# Designing an antibody Fv against CyaY

The target is the iron-sulfur cluster assembly protein CyaY from Serratia proteamaculans, a bacterial relative of frataxin.

Target sequence: MNDSEFHQLADQLMLNIEETLDDFDGDADIDYETNGGVMTLSFENGTKIVINRQEPLHQVWLATKTGGYHFNYRDGVWLCDRSDRAFYPLLSEAASAQAGEEVKFA

The site lies mostly on its β-strands, with some adjoining loop residues. The binder is an antibody Fv, whose chains are called VH and VL.

Starting design: VH: QVQLVQSGAEVKKPGSSVKVSCKASGYTFRNYDIHWVRQAPGQGLEWMGIIDIDEDLTYYNQRFKGRVTITADESTSTAYMELSSLRSEDTAVYYCARADLELDALAYWGQGTLVTVSS VL: DIVMTQTPLSLSVTPGQPASISCRSSQSLDPLLQELGFHWYLQKPGQSPQLLIYKTSNRFSGVPDRFSGSGSGTDFTLKISRVEAEDVGVYYCMQSYTVQVTFGQGTKLEIK

A model of the two together, with the target as the first chain:
């Protein structure tokens, strides 16, 4: 994967998260802010989730209340390079726990 | 049981190159990044670069200005660091190190390779 | 580059007494990213560095419970509750929350 392909895929991942949150019709107030390749989700209980693009490695990094994870794009899926966990299910799990209601990304 | 075993000490003249090997065992080699770190005598640790073996991607500390090349051979589970245009200030112990699960904490270190650059 | 500044650079401790080493990063990043990407190492005389503390406060396998780490934001601390002779060496902090890893300059711990 070259740099241009990574940029497109990472942009698509970020846009998908934003669109999901913009369309979220639950009760939880989830704010997001994107600055320079770093997206921060802020929850009412004061916790955060941070999504960060690591351009030199063509990775997306995810920091949640409970852990940090690194994802590579393989065969159409963002997979954690150590555990093979998929990005969107992991983000959904963390966001749901921190929001106190189901928040699903896909 | 994770082990990183490096090649032996080397004595080099200024202007030449050195290639240090790091043979890994006890884990699936391509699944973990390898870092290279050096330490000049009496000095601290200096990070040189990283290779993501699975993606075949490298990133180098810009202080070396293209003198460093990091490679890996999956068939032998061996990483390499080559430093070119050697100077006396490149005299140092060179370490390879592997990150732990889901973090870039350097949990496993090679024994170090002394490279002495003298005229 | 993110500069990691350690204090003190040298420490002389009577056996059984506590020790404390501080490390400060030159950049403020999101506190969660910094906390997850901050680590401590010990290099004993004549040895390779060894991981002591990862993610600010987690002891690596085999590290005695007299070692503890804390901190947030840009300021981090390693504490040794009771220094022993085997704790002699140079302590390094390290950040890994960016691809370009940087180490602190080291703190030499000696027994007096």
């Amino acid at each position: 994967m070259n740099d241009s392909e990574f940029h497109q895929l990472a942009d698509q991942l970020m846009l998908n998260i934003e669109e999901t949150l913009d369309d979220f019709d639950g009760d939880a107030d989830i704010d997001y802010e994107t600055n320079g390749g770093v997206m921060t989700l802020s929850f009412e209980n004061g916790t955060k989730i941070v999504i960060n693009r690591q351009e030199p490695l063509h990775q997306v990094w995810l920091a949640t209340k409970t852990g940090g994870y690194h994802f590579n794009y393989r065969d159409g899926v963002w997979l954690c390079d150590r555990s093979d966990r998929a990005f969107y299910p992991l983000l959904s799990e963390a966001a749901s726990a921190q929001a106190g209601e189901e928040v699903k990304f896909a | 049981q994770v082990q990183l075993v490096q090649s032996g000490a080397e004595v080099k003249k200024p202007g030449s190159s050195v290639k240090v090997s790091c043979k890994a065992s006890g884990y699936t080699f391509r699944n973990y990044d390898i870092h290279w770190v050096r330490q000049a005598p009496g000095q601290g640790l200096e990070w040189m670069g990283i290779i993501d073996i699975d993606e075949d991607l490298t990133y180098y500390n810009q202080r070396f200005k293209g003198r460093v090349t990091i490679t890996a051979d999956e068939s032998t589970s061996t990483a390499y660091m080559e430093l070119s245009s050697l100077r006396s200030e490149d005299t140092a112990v060179y370490y390879c190190a592997r990150a732990d699960l889901e973090l870039d904490a350097l949990a496993y270190w090679g024994q170090g390779t002394l490279v002495t650059v003298s005229s | 580059d993110i500069v990691m500044t350690q204090t003190p650079l040298s420490l002389s401790v009577t056996p059984g007494q506590p020790a404390s080493i501080s490390c400060r990063s030159s950049q403020s990043l999101d506190p969660l990213l910094q906390e997850l990407g901050f680590h401590w190492y010990l290099q004993k005389p004549g040895q390779s560095p060894q991981l002591l503390i990862y993610k600010t406060s987690n002891r690596f396998s085999g590290v005695p419970d007299r070692f503890s780490g804390s901190g947030s934001g840009t300021d981090f601390t390693l504490k040794i509750s009771r220094v022993e002779a085997e704790d002699v060496g140079v302590y390094y902090c390290m950040q890994s929350y960016t691809v370009q890893v940087t180490f602190g300059q080291g703190t030499k711990l000696e027994i007096k």

Numbering is sequential along each chain and follows no antibody scheme. All structures here are computed, as is every verdict on whether a replacement helps, harms or leaves binding unchanged; nothing is measured.

## Round 1: VL L36->H, T98->Y and V99->Y

The starting design is the current lead, and it has no reliable pose from which to read contacts. What do three aromatic side chains in CDR-L1 and CDR-L3 do?

Result: They are predicted to weaken binding and are dropped. The pose stays uncertain, so no contact explains the loss.

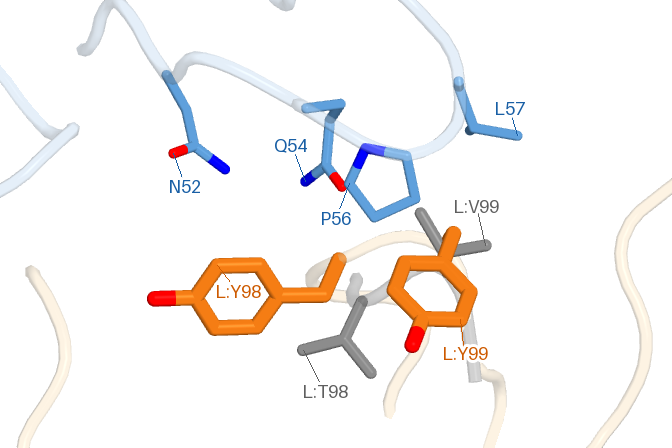
VL V99->Y and T98->Y near target N52, Q54, P56 and L57, with old side chains gray, new ones orange and target residues blue. These views use one predicted model apiece and draw its polar contacts as dashes; the text counts only contacts that most of the models share.

## Round 2: VH E102->S, VL D30->L and VL L36->T

These replacements remove acids from CDR-H3 and CDR-L1 and make a leucine smaller and polar. None of the old residues has a known partner. How does the design respond?

Result: The modelled interaction gets weaker, again without a dependable pose to show why. The current lead stays.

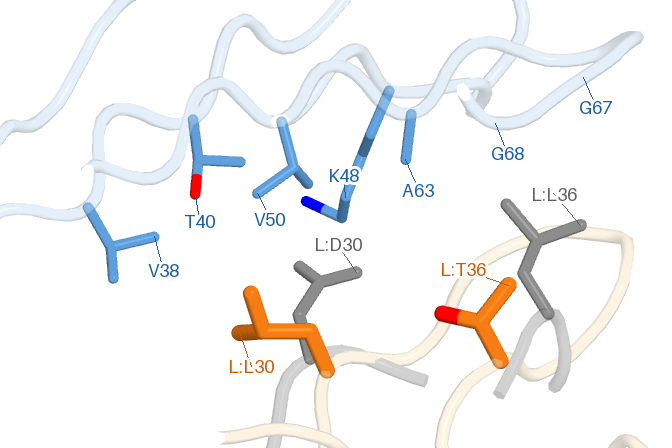
VL D30->L and L36->T with target T40, K48, V50, A63 and G67.

## Round 3: VL L32->I

This CDR-L1 leucine has no assignable contacts. Does moving its branch point closer to the backbone matter?

Result: The modelled interaction probably gets weaker, and leucine stays. The binder's placement is too uncertain to suggest a cause.

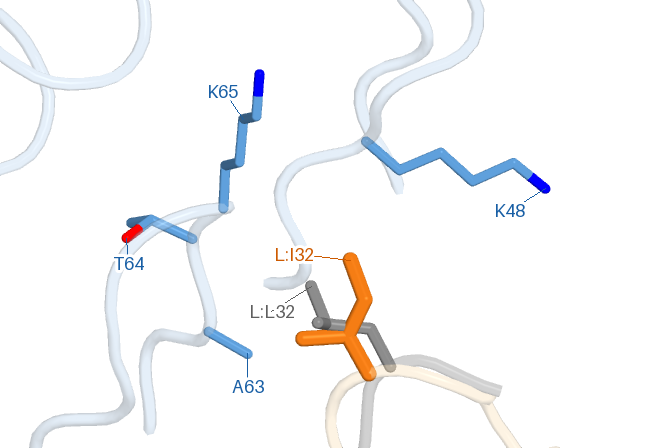
VL L32->I with target K48, A63, T64 and K65.

## Round 4: VH D104->Y

A CDR-H3 aspartate, its partners unknown, becomes a large neutral aromatic. What follows?

Result: The replacement is predicted to be deleterious and is discarded. No trustworthy pose emerges to account for it.

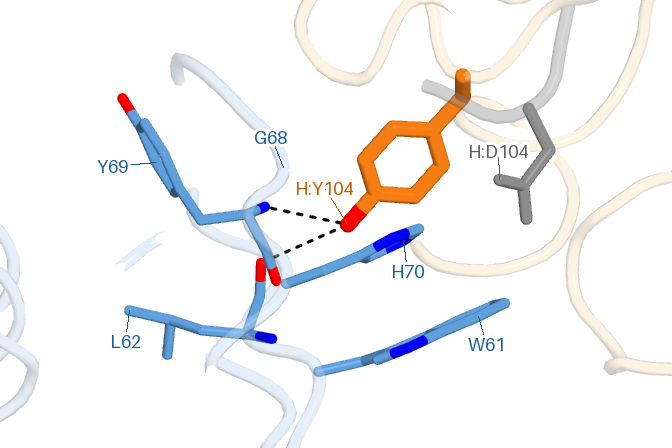
VH D104->Y with target W61, G68, Y69 and H70.

## Round 5: VH Y32->D, VL L36->T and VL V99->W

CDR-H1 trades a ring for an acid, CDR-L1 gains a hydroxyl and CDR-L3 gains bulk, all at positions without defined contacts. What is the net effect?

Result: The set is predicted to diminish binding and is not kept. The pose is unresolved, and no single replacement can be blamed.

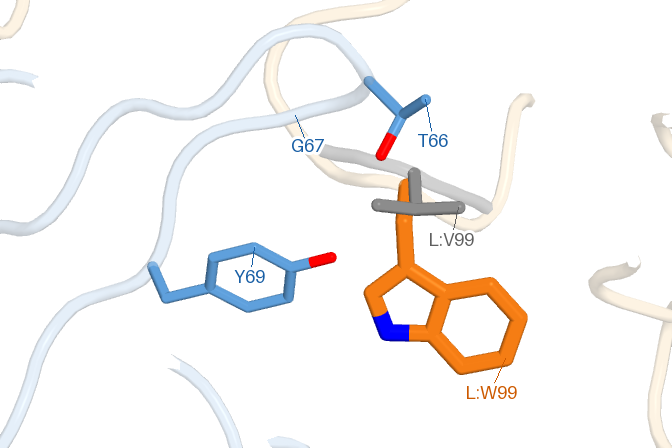
VL V99->W with target T66, G67 and Y69, the old binder laid onto the new pose.

## Round 6: VH A99->E, VH E102->L and VL L36->Y

CDR-H3 gains an acid at one position and loses one at another, while CDR-L1 gains a ring. The old contacts are unknown. How does this compare with the current lead?

Result: Predicted binding is probably weaker, with no settled pose to interpret. The starting design remains the current lead.

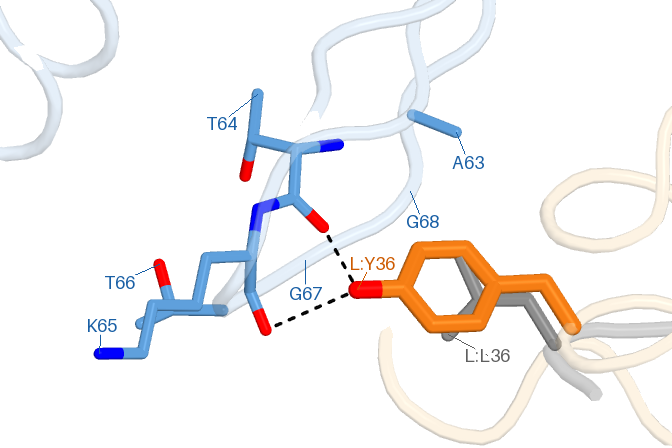
VL L36->Y with the target stretch from A63 to G68.

## Round 7: VH D33->R, VH E55->R and VL L29->V

Acids in CDR-H1 and CDR-H2 become arginines, and a CDR-L1 leucine shrinks. None has an established contact. What do these changes in charge and size do?

Result: They are predicted to boost binding greatly, and this design becomes the current lead, now with a defined pose. VH R33 forms a salt bridge with target D81 and a hydrogen bond to target H70, although the like charge of target R82 is close. VH R55 hydrogen-bonds to the backbone of target L57 and to target N72, against which it also rests. VL V29 makes no lasting contact.

The arginines, long and rich in hydrogen-bond donors, are the likely contributors, but this round isolates neither.

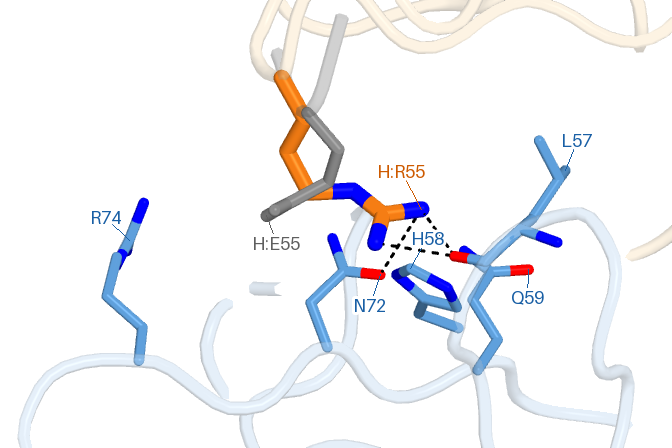
VH E55->R with target L57, H58, Q59, N72 and R74.

## Round 8: VH R33->L, VL D30->E and VL Y97->F

VH R33 engages target H70 and D81. VL D30 hydrogen-bonds to target T40 and lies against V50, and VL Y97 has a backbone hydrogen bond with target Q54. What happens when all three change?

Result: The combination is predicted to be neutral and is not adopted. VH L33 only grazes target L57, and VL F97 only brushes target N52, Q54 and W61, while VL E30 keeps the aspartate's partners. Elsewhere, VH L103 and D104 gain polar bonds to target R82, and VL V99 meets target W61. These gains may offset the lost bonds.

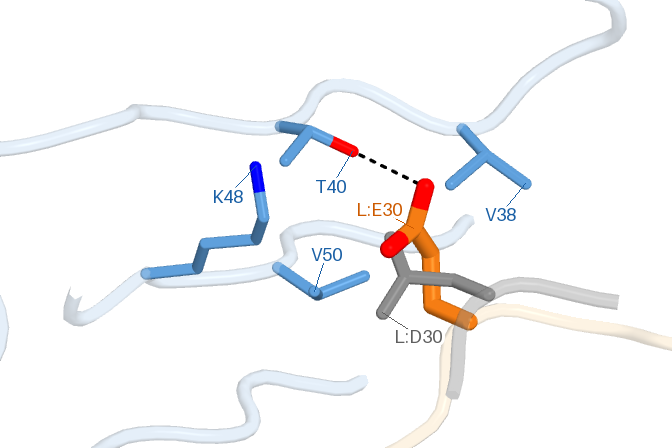
VL D30->E with target V38, T40, K48 and V50.

## Round 9: VL L33->I

This CDR-L1 leucine sits against target V50 and N52. Does its isomer behave differently?

Result: Predicted binding is essentially unchanged, and the current lead stays. VL I33 keeps target V50 but loses N52. The contacts of VL Y97 with target Q54 and VL V99 with target P56 go, while the new contacts to target R82 and W61 seen in round 8 appear again. The exchange seems to balance.

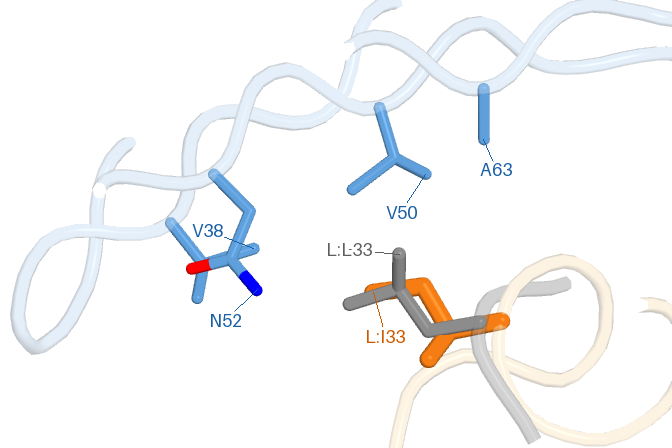
VL L33->I with target V38, V50, N52 and A63.

## Round 10: VL V29->F

VL V29 has no persistent partner on the target. What does a larger, aromatic side chain do here?

Result: The modelled interface probably deteriorates, so valine stays. VL F29 scarcely reaches target N52, and CDR-L3 loses contacts with target Q54 and P56. VH gains packing against target H70 and G67, but VH D52 approaches the like charge of target D81. The ring may shift the binder while adding little itself.

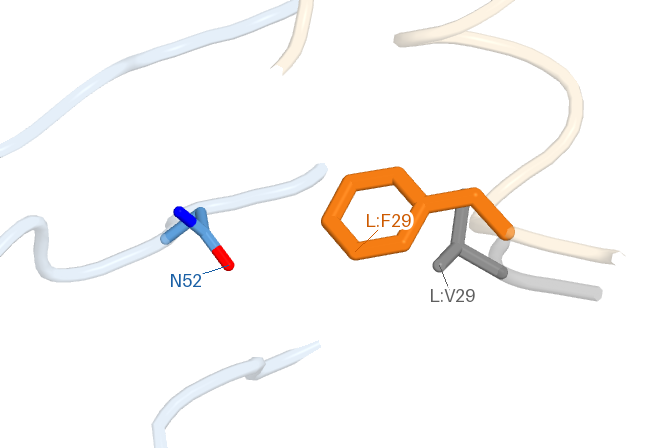
VL V29->F with target N52.

## Round 11: VH A107->L, VL L33->I and VL F60->A

VL L33 touches target V50 and N52, whereas VH A107 in CDR-H3 and VL F60 in CDR-L2 have no regular target contact. How do the three replacements fare together?

Result: The modelled interface improves, and all three enter the current lead. VL I33 retains target V50, VL L36 gains target G67, and VL Y97 loses its bond to target Q54. Since the isoleucine alone is neutral, the other replacements may act indirectly, perhaps through loop shape, but their shares cannot be separated.

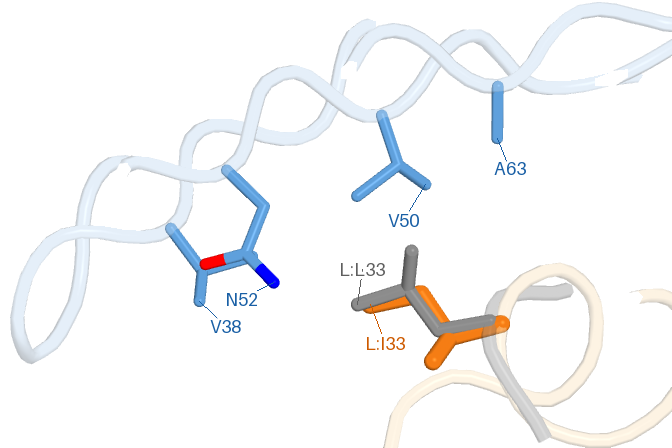
VL L33->I with target V38, V50, N52 and A63.

## Round 12: VH A99->I

This alanine at the start of CDR-H3 makes no sustained target contact. Does a bulkier hydrophobic residue make a difference?

Result: It is predicted to strengthen binding and is carried forward. The contacts do not explain this, since VH I99 also stays off the target. It may support the loop from within.

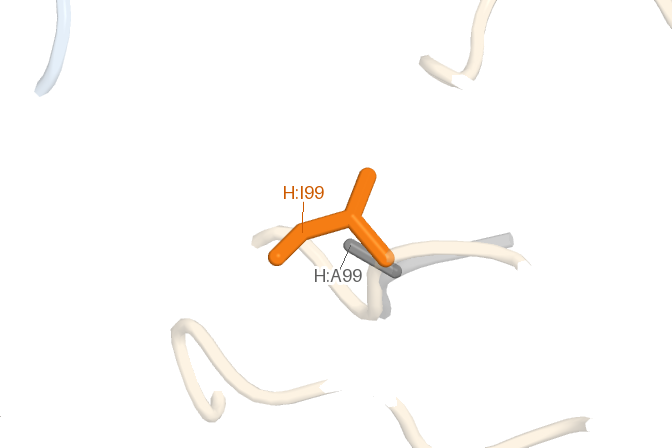
VH A99->I, with no target residue close enough to be drawn.

## Round 13: VH R55->L

In the current lead, VH R55 hydrogen-bonds to the backbone of target L57 and H58, and both bonds to and rests against target N72. What does leucine do in its place?

Result: The modelled interaction gets far weaker, and arginine stays. VH L55 still lies against target N72 but makes none of the hydrogen bonds. VL L36 also loses target G67, and VL V99 its backbone bond to target Q54. This single replacement suggests that polar bonds here help position the whole Fv, which packing alone cannot do.

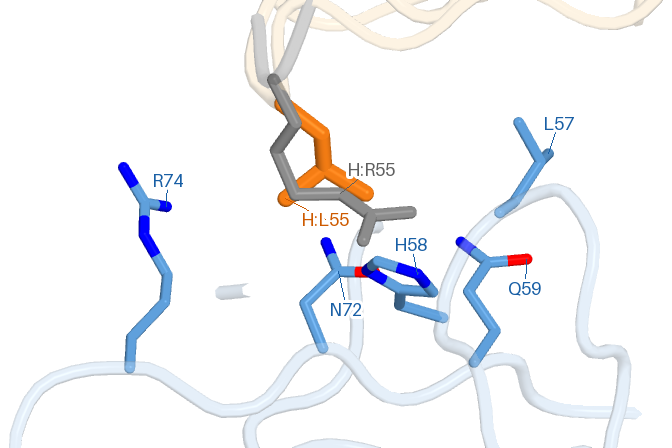
VH R55->L with target L57, H58, Q59, N72 and R74.

## Round 14: VH R33->D, VH L107->A and VL D30->N

VH R33 bonds to target H70 and D81, VH L107 has no stable target partner, and VL D30 touches target V50. What if both VH positions revert while the VL acid becomes an amide?

Result: The set is predicted to weaken binding and is dropped. VH D33 holds neither of the arginine's partners, and VL loses contacts with target T64, G67 and Q54. VL N30 keeps target V50 and bonds to T40, and contacts form elsewhere with target R82 and N52, apparently without compensating. The lost salt bridge is a plausible cause, though the smaller residue at VH 107 may contribute.

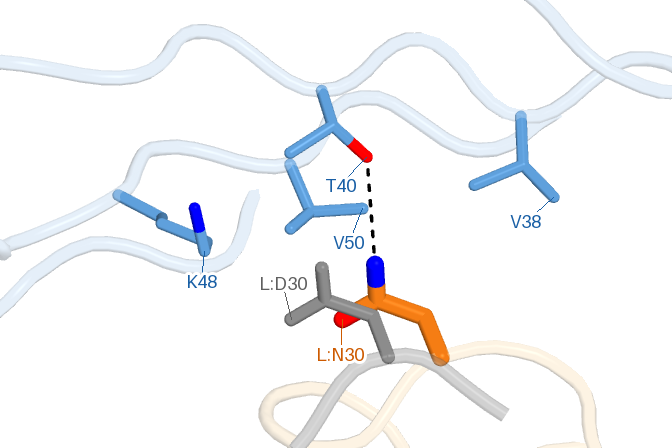
VL D30->N with target V38, T40, K48 and V50.

## Round 15: VH D54->Q, VH R55->N and VL L32->M

VH D54 forms a salt bridge with target R74, VH R55 bonds to target L57, H58 and N72, and VL L32 covers target V50, A63 and T64. How do two amides and a methionine compare?

Result: The modelled interface deteriorates slightly, so the current lead stands. VH Q54 hydrogen-bonds to target R74, VH N55 only skims target N72, and VL M32 exchanges target V50 for K48. Target H70 bonds to VH D104 instead of VH R33.

Losing VH R55 costs much less than in round 13. A small polar residue may be better tolerated than leucine, or the accompanying replacements may compensate.

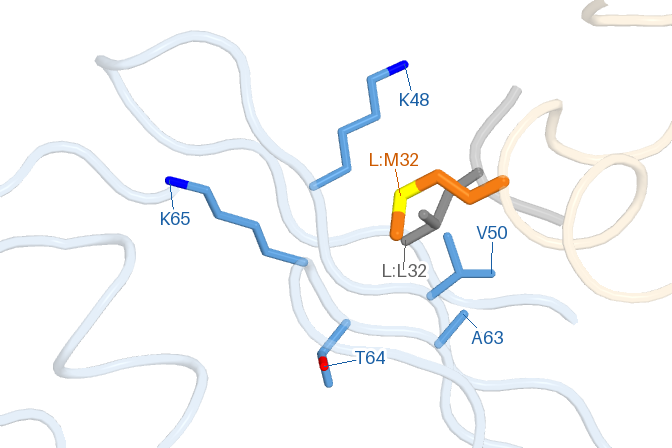
VL L32->M with target K48, V50, A63 and T64.

## Round 16: VH R33->D, VH R55->E and VL L32->I

VH R33 holds target H70 and D81, VH R55 holds target L57, H58 and N72, and VL L32 lies on target V50, A63 and T64. What do the original acids do now, alongside an isoleucine?

Result: The combination is predicted to diminish binding greatly and is rejected. VH D33 sits near the like charge of target D81. VH E55 gains a salt bridge with target R74 and still touches N72, but loses the arginine's hydrogen bonds. VL I32 keeps the leucine's partners, so the acids are the likelier cause: one faces repulsion, and the other cannot donate hydrogen bonds to backbone carbonyls.

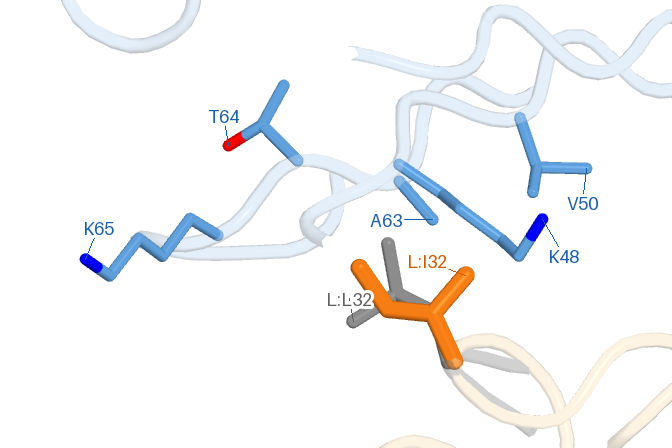
VL L32->I with target K48, V50, A63 and T64.

## The final design

The best design comes from round 12. It carries VH D33->R, E55->R, A99->I and A107->L with VL L29->V, L33->I and F60->A. It is predicted to bind far more strongly than the starting design, through a confidently modelled interface.

Final sequences: VH: QVQLVQSGAEVKKPGSSVKVSCKASGYTFRNYRIHWVRQAPGQGLEWMGIIDIDRDLTYYNQRFKGRVTITADESTSTAYMELSSLRSEDTAVYYCARIDLELDALLYWGQGTLVTVSS VL: DIVMTQTPLSLSVTPGQPASISCRSSQSVDPLIQELGFHWYLQKPGQSPQLLIYKTSNRASGVPDRFSGSGSGTDFTLKISRVEAEDVGVYYCMQSYTVQVTFGQGTKLEIK

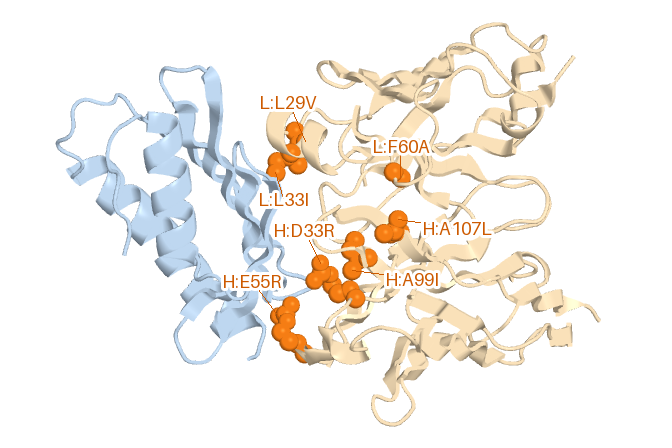
The whole final complex, with the target pale blue, the binder pale orange and side chains that differ from the start as orange spheres.

## What this target wants from a binder

On VH, the predictions favor long hydrogen-bond donors and complementary charges. The clearest case is VH R55, which reaches target N72 and the backbone of target L57 and H58. VH R33 pairs with target D81 and H70, although leucine is tolerated there in one combination, and VH D54 pairs with target R74. Around these, VH L57 and Y59 cover target P56 to H58, while VH L101 and E102 lie against the target's D81 and R82 loop.

On VL, the favored design relies mostly on medium-sized aliphatic side chains. VL L32, I33 and L36, joined by D30, cover the target patch of V50, A63, T64 and G67, and either leucine or isoleucine serves at VL 33. VL V99 sits among target Q54, P56, L57 and W61. Away from direct contact, isoleucine is preferred to alanine at VH 99.

The predictions argue against acids at VH 33 and 55, leucine at VH 55 and probably phenylalanine at VL 29.